Interviewer: The target is the ribonuclease VapC from a Nitrospirota bacterium.

Target sequence: MNDYLLDSDVIIWFLRGKKEVVAFLKNLPKERLLGCSPLSIIEIKLGVRKGEEDATNQFFNALKIWEMDREIAEEAAGYIVSYRKKGIALDFVDATIAATCKLRNLTLLTYNSDHYPMQDIAKYKMPQLTM

Starting nanobody, numbered sequentially: EVQLVESGGGLVQPGGSLRLSCAASGSISDIGALAWYRQAPGKGRELVAGINPLDRITYADSVKGRFTISRDNAKNTLYLQMNSLRPEDTAVYYCAFKDVRLSSPGPRAYWGQGTLVTVSS

Computed backbone of the complex, before any changes:
């Protein structure tokens, strides 16, 4: 079984206390790492309010941070170029997250699966959100 | 509005055991870090053991294999089982809750008053 990589949207739902997401993440197998891209740290911290920074750091300290290196950057660029030829503009962050999942054998957890058209990464079937 | 109250500290001989309890009053978010910290005289406060917001447990290297953190959600209580105690474990032990929920009202961190553990022959 692969370790897991959390997309930013899943992290935001967790930090907002959405019960389905909280229960789901807490029940994932303990022997598997949960991680994220450092780009998700950027995205989340852009929205952090005064007084939330220490709590946000506490959360990220609970995750494996899968660093971007040259190999991941080159794979992300390959995704962007390849899908551009198909008329699909991949977001820079999404391409990097996909490349990380591919090269580190991670299963992506996201509610935005349509942002990840590539078929060479594992995507988890997320539980349904109730609004 | 949350209060944390530690108990179970005391004097114990080297090699002995103690069980610390931390009872929480009030509503504690289901997404937060629960932890035991300790502070020896003249030193800074250090993490001993924690349960992170994803329910994963961490121990300081100095206590691994000797201490066990646990909680009882029905009793709203955090525990620290301390075995094979050493003089170096002498400290005031504090429990802490750190809320990670975004836009949460009130204080982000709560601390107990501490309970003294003395390990001496």
């Amino acid at each position: 079984m692969n370790d897991y990589l959390l997309d930013s949207d899943v992290i935001i739902w967790f930090l907002r206390g959405k019960k389905e997401v909280v229960a789901f993440l807490k029940n994932l197998p303990k022997e598997r790492l949960l991680g994220c891209s450092p780009l998700s740290i950027i995205e989340i911290k852009l929205g952090v309010r005064k007084g939330e920074e220490d709590a946000t750091n506490q959360f990220f300290n609970a995750l494996k941070i899968w660093e971007m290196d040259r190999e991941i950057a080159e794979e992300a660029a390959g995704y962007i170029v390849s899908y551009r030829k198909k008329g699909i503009a991949l977001d820079f962050v999404d391409a990097t997250i996909a490349a990380t999942c591919k090269l580190r054998n991670l299963t992506l957890l996201t509610y935005n699966s349509d942002h990840y058209p590539m078929q060479d990464i594992a995507k988890y079937k997320m539980p349904q959100l109730t609004m | 509005e949350v209060q944390l109250v530690e108990s179970g500290g005391g004097l114990v001989q080297p090699g002995g055991s103690l069980r610390l309890s931390c009872a929480a009053s009030g509503s504690i978010s289901d997404i937060g870090a629960l932890a035991w910290y300790r502070q020896a005289p003249g030193k800074g406060r250090e993490l001993v053991a924690g349960i992170n917001p994803l329910d994963r447990i961490t121990y300081a290297d100095s206590v691994k294999g000797r201490f066990t953190i646990s909680r009882d959600n029905a009793k709203n209580t955090l525990y620290l089982q301390m075995n094979s105690l050493r003089p170096e474990d002498t400290a005031v032990y504090y429990c802490a809750f750190k809320d990670v929920r975004l836009s949460s009202p009130g204080p982000r961190a709560y601390w107990g008053q501490g309970t003294l553990v003395t390990v001496s022959s």

Designer: All structures here are models, so every effect on binding is a prediction, not a measurement.

Interviewer: What do the binder swaps D30→E in CDR1 and R56→K in CDR2 do?

Designer: The mutant is predicted to be deleterious. E30 keeps the backbone hydrogen bond to target K26, but K56 loses arginine's bonds to the backbone of target P29 and R32. Lysine may keep the charge yet lack the geometry.

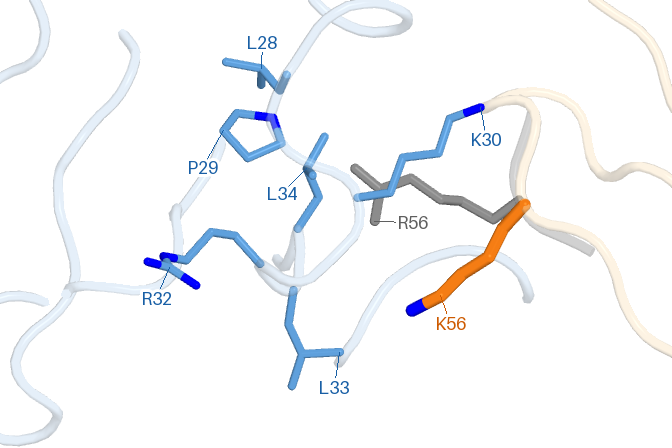
R56→K near target P29, K30 and R32, with the old side chain gray, the new orange and target residues blue. Here and below, any dashes link polar atoms that lie close in one sampled model; the description keeps to bonds found in a majority of the models.

Interviewer: What about N52→E and R56→D in CDR2, with R108→V in CDR3?

Designer: A large predicted loss, with no reliable binding pose. The original residues touch target A62, the P29–R32 loop and A55, respectively. Acid at 56 might seem to suit target K30, but it cannot donate arginine's hydrogen bonds.

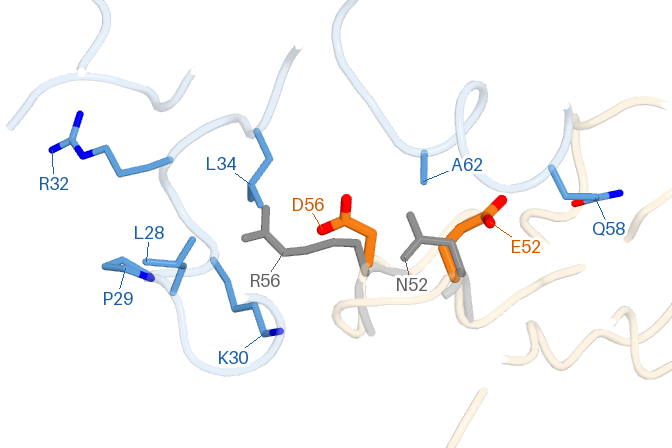
R56→D and N52→E overlaid on the working design's pose, near target K30, R32 and A62.

Interviewer: And I31→Y in CDR1 with S103→V in CDR3?

Designer: Predicted affinity decreases sharply, and the placement is again uncertain. Binder I31 rests against target F14, L15 and V22, where tyrosine may be too bulky. Valine could also disturb the backbone bond from 103 to target E52.

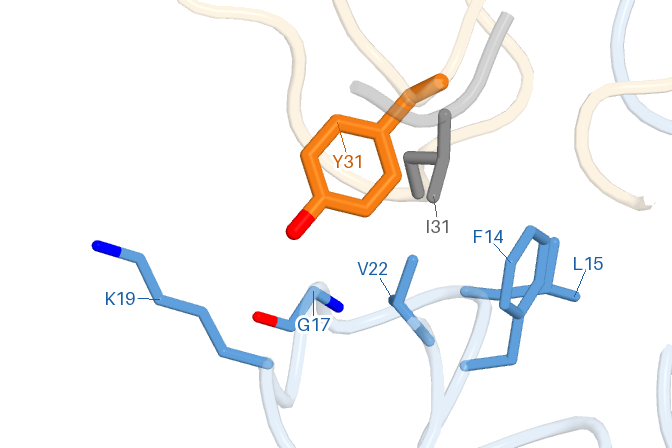
I31→Y beside target F14, L15 and V22.

Interviewer: How do D30→M, N52→W and R56→D fare?

Designer: The predicted effect is strongly negative, without a dependable pose. R56→D is a recurring suspect, though tryptophan might also crowd target A62, which binder N52 touches.

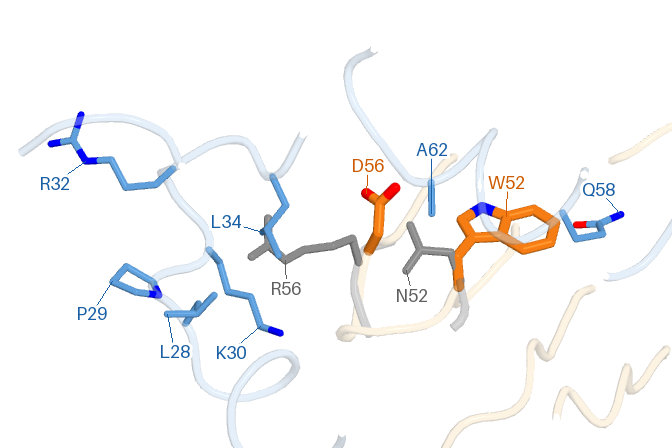
R56→D and N52→W overlaid on the working design's pose, near target K30, R32 and A62.

Interviewer: Suppose I31→P accompanies R56→K.

Designer: Predicted affinity decreases. P31 touches target F14 and G17 but gives up L15 and V22, while K56 finds no lasting partner. Binder D30 also loses its bond to target K26, perhaps because proline reshapes CDR1.

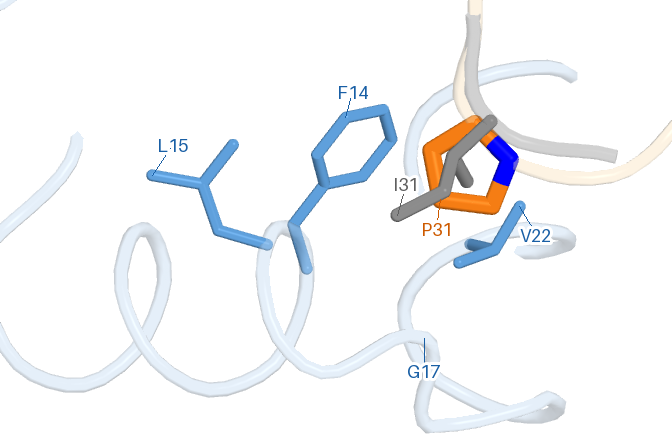
I31→P near target F14, L15, G17 and V22.

Interviewer: What happens with I31→V and S103→G?

Designer: A predicted gain, and this mutant becomes the working design. V31 still meets target F14 and V22, though not L15, and G103 retains the backbone bond to target E52. Binder R56 adds contact with target L34. Smaller side chains may let the loops settle, but neither swap is isolated.

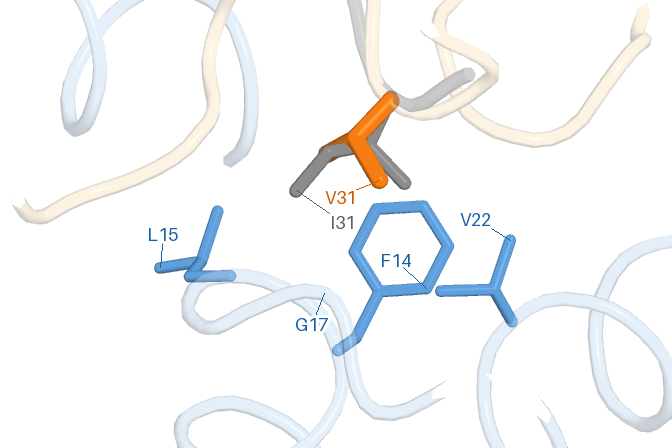
I31→V beside target F14, L15 and V22.

Interviewer: From there, D55→Q in CDR2 and P107→F in CDR3?

Designer: That is predicted to be strongly deleterious. Q55 lies against target K26 and K30 but loses the salt bridge to K26 and a backbone bond to K30. F107 reaches target A55, where proline had no stable contact. The missing charge or altered loop stiffness could be responsible.

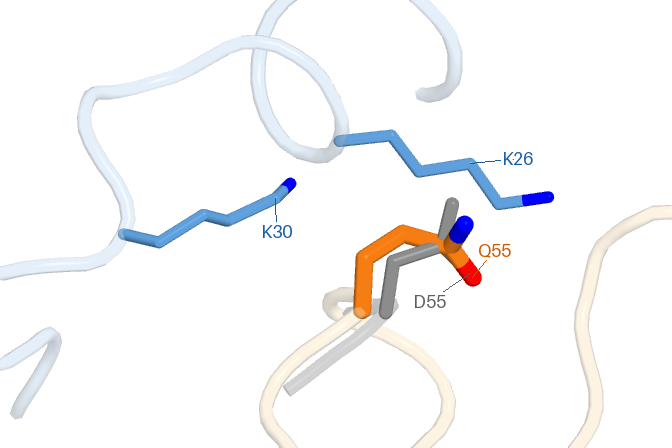
D55→Q beside target K26 and K30.

Interviewer: Consider A33→I in CDR1 and L54→F in CDR2.

Designer: Predicted affinity increases, so both swaps enter the working design. F54 keeps leucine's contacts with target F14, L25, L34 and F59, adds A62 and L63, and bonds to K30 through its backbone. The ring plausibly fills this hydrophobic pocket better. I33 may contribute too, pressing on target Q58, which alanine only grazes.

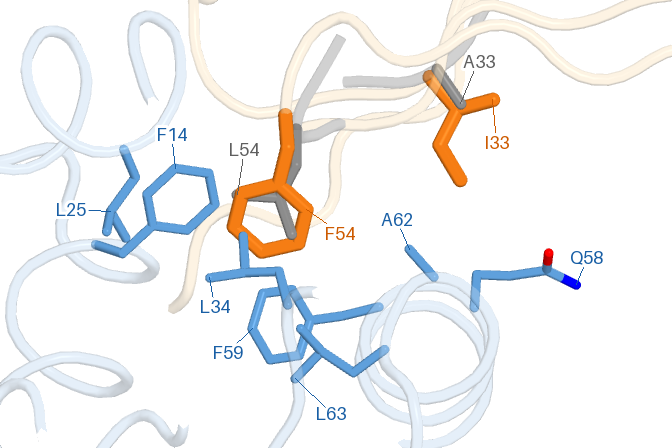
L54→F and A33→I among target F14, L25, L34, Q58, F59, A62 and L63.

Interviewer: What comes of D30→G with L102→K in CDR3?

Designer: A large predicted loss. K102 preserves leucine's backbone bond and packing with target L15, even adding a salt bridge to target E52 and a bond to G47. G30 loses a salt bridge that aspartate makes with target K19 in this model. Perhaps the new polar contacts don't repay the cost of shielding lysine from water.

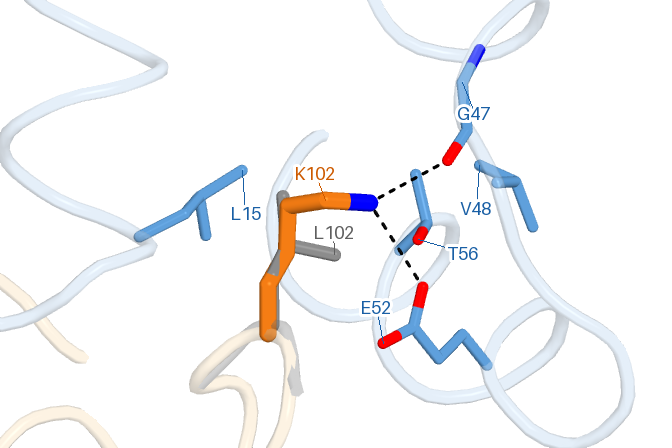
L102→K near target L15, G47 and E52.

Interviewer: And K98→H, V100→L and R101→L, all in CDR3?

Designer: The predicted effect is positive, and the working design takes all three. H98 firms up a marginal contact with target Q58, as binder I33 loosens there. L100 extends from target F59 to A55 and Q58, and L101 settles against R16. Better packing and removing a positive charge near target R16 may both help.

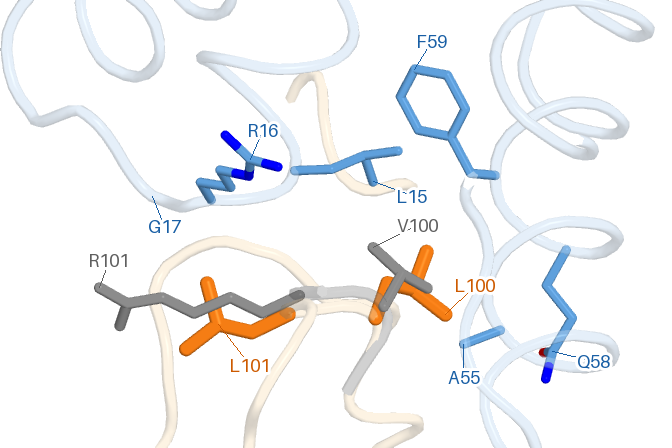
V100→L and R101→L near target R16, A55, Q58 and F59.

Interviewer: How about D55→N with L101→Y?

Designer: Predicted affinity decreases steeply. Y101 touches target G17 as well as R16, but N55 loses the salt bridge to target K26. Both amides tried at 55 accompany large losses, suggesting that the charge matters.

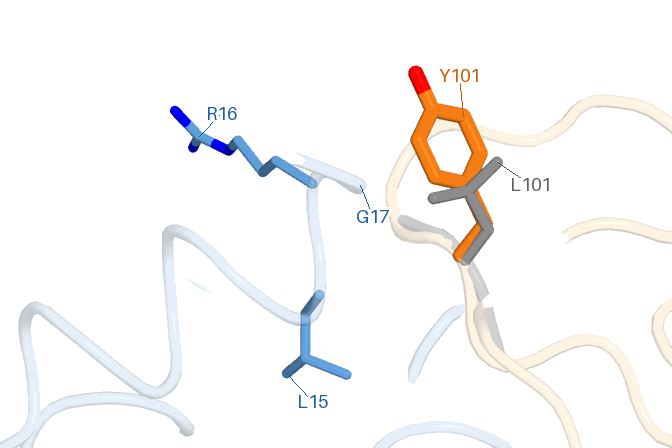
L101→Y beside target R16 and G17.

Interviewer: Take D30→N and G103→K.

Designer: That pair is predicted to be deleterious. N30 holds the backbone bond to target K26 and adds contact with V22. K103 only brushes target R16 and loses glycine's bond to target E52, a plausible cause. Binder F54 also slips from target A62.

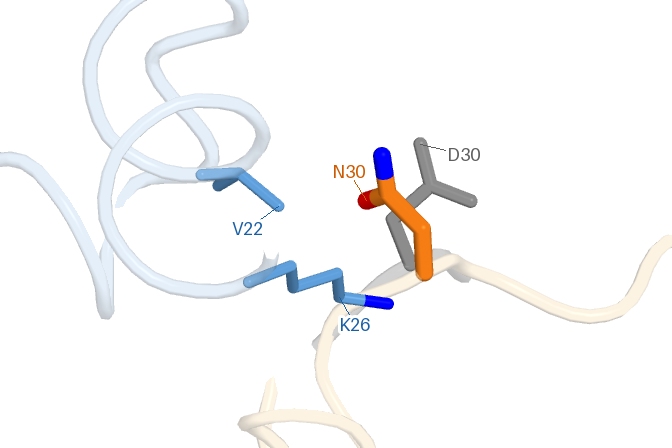
D30→N near target V22 and K26.

Interviewer: What do R56→Y and R108→L bring?

Designer: A large predicted loss. Y56 keeps the packing on target K30 and the bond to R32, but not the bond to P29. L108 touches target D54 and A55, where arginine has little contact. Losing the P29 bond, or two positive charges, may outweigh that.

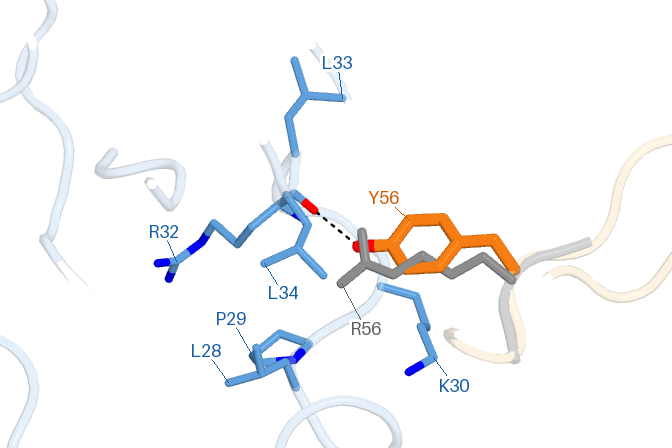
R56→Y beside target P29, K30 and R32.

Interviewer: And I33→R with F54→K?

Designer: The predicted effect is strongly negative, and no convincing pose emerges. Binder I33 hardly touches target Q58, whereas F54 fills the hydrophobic pocket. Burying lysine there would probably be costly.

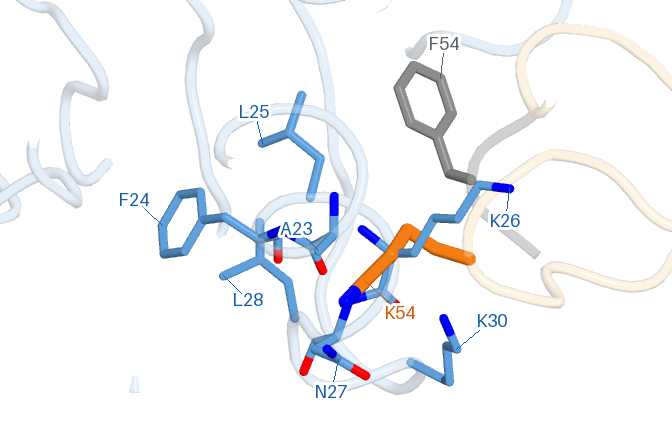
F54→K overlaid on the working design's pose, near target L25, K26 and K30.

Interviewer: Where do D30→L and L101→V lead?

Designer: To a predicted loss. L30 maintains the backbone bond to target K26, but V101 leaves target R16 and merely skims L15. Valine may be too short, though the lost charge at 30 could also count.

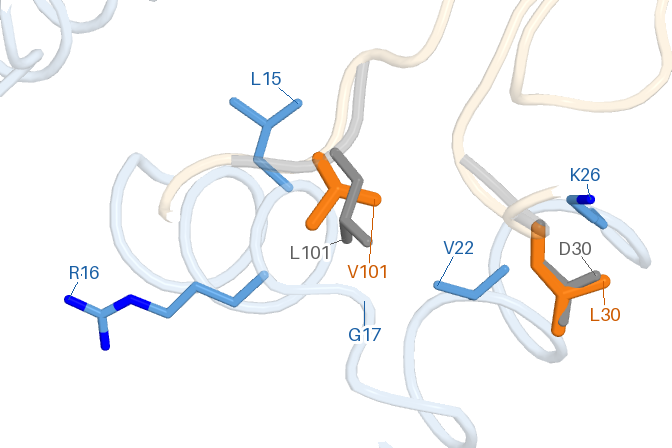
D30→L and L101→V near target L15, R16 and K26.

Interviewer: What about F54→L with L100→S?

Designer: Predicted affinity decreases markedly. L54 gives up target A62 and L63, and S100 scarcely reaches target A55, Q58 and F59, which leucine covers. Both swaps probably leave nonpolar surface underfilled.

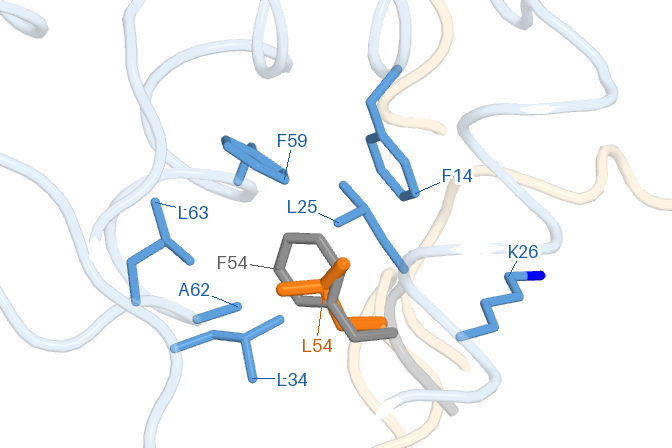
F54→L among target F14, L25, L34, F59, A62 and L63.

Interviewer: How do I33→M, L100→W and R108→K compare?

Designer: They are predicted to be deleterious together. Positions 33 and 108 stay peripheral, while W100 adds contact with target A62 and a hydrogen bond to Q58. However, binder D30 and F54 lose their backbone bonds to target K26 and K30, so the large ring may displace the other loops.

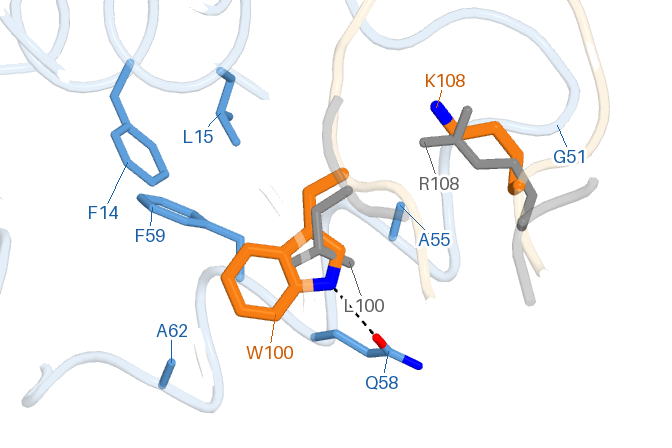
L100→W and R108→K near target A55, Q58, F59 and A62.

Interviewer: And H98→R with A109→L in CDR3?

Designer: The mutant is predicted to be neutral, so the working design stands. R98 stays against target Q58 and adds a salt bridge to D54, while neither residue at 109 makes a lasting contact. The contacts don't explain why the bridge brings no gain.

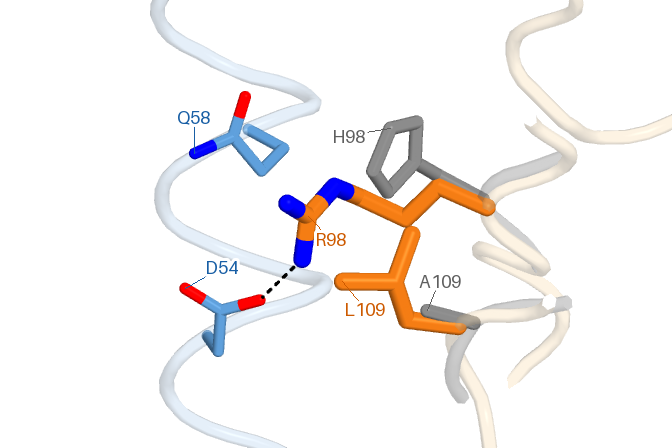
H98→R beside target D54 and Q58.

Interviewer: Which design comes out best overall?

Designer: The one carrying I31→V, A33→I, L54→F, K98→H, V100→L, R101→L and S103→G. It shows a large predicted gain over the start, with a confidently modelled interface.

Its sequence: EVQLVESGGGLVQPGGSLRLSCAASGSISDVGILAWYRQAPGKGRELVAGINPFDRITYADSVKGRFTISRDNAKNTLYLQMNSLRPEDTAVYYCAFHDLLLGSPGPRAYWGQGTLVTVSS

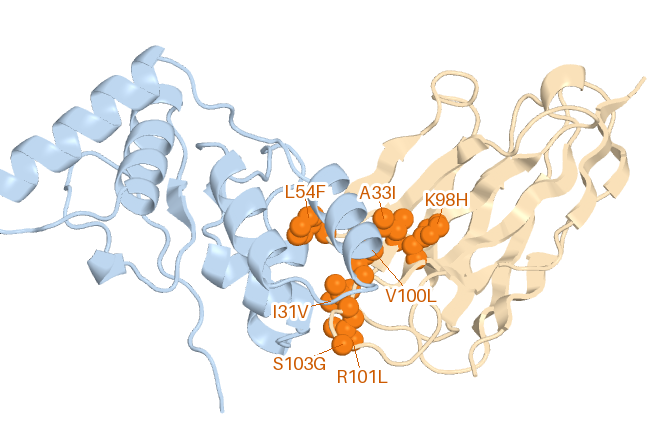
The final complex, with the target pale blue, the binder pale orange and side chains changed from the start as orange spheres.

Interviewer: What does this target want from a binder?

Designer: The predictions favor a well-fitted hydrophobic core. Binder F54 fills the pocket of target F14, L25, L34, F59, A62 and L63, with a compact valine at 31 against F14 and L15. Leucines at 100, 101 and 102 cover target F59, R16 and L15, respectively.

Around that core, they favor binder D55 paired with target K26, and R56 bonding to the backbone of target P29 and R32 despite the nearby positive K30. Binder D30 and G103 supply backbone bonds to target K26 and E52.

They disfavor charge at binder 54, bulk at 31 or 103, a much smaller or larger residue at 100, and replacing D55 or R56. An extra salt bridge does not by itself promise a gain. Because the swaps always come in groups, each of these preferences remains an inference.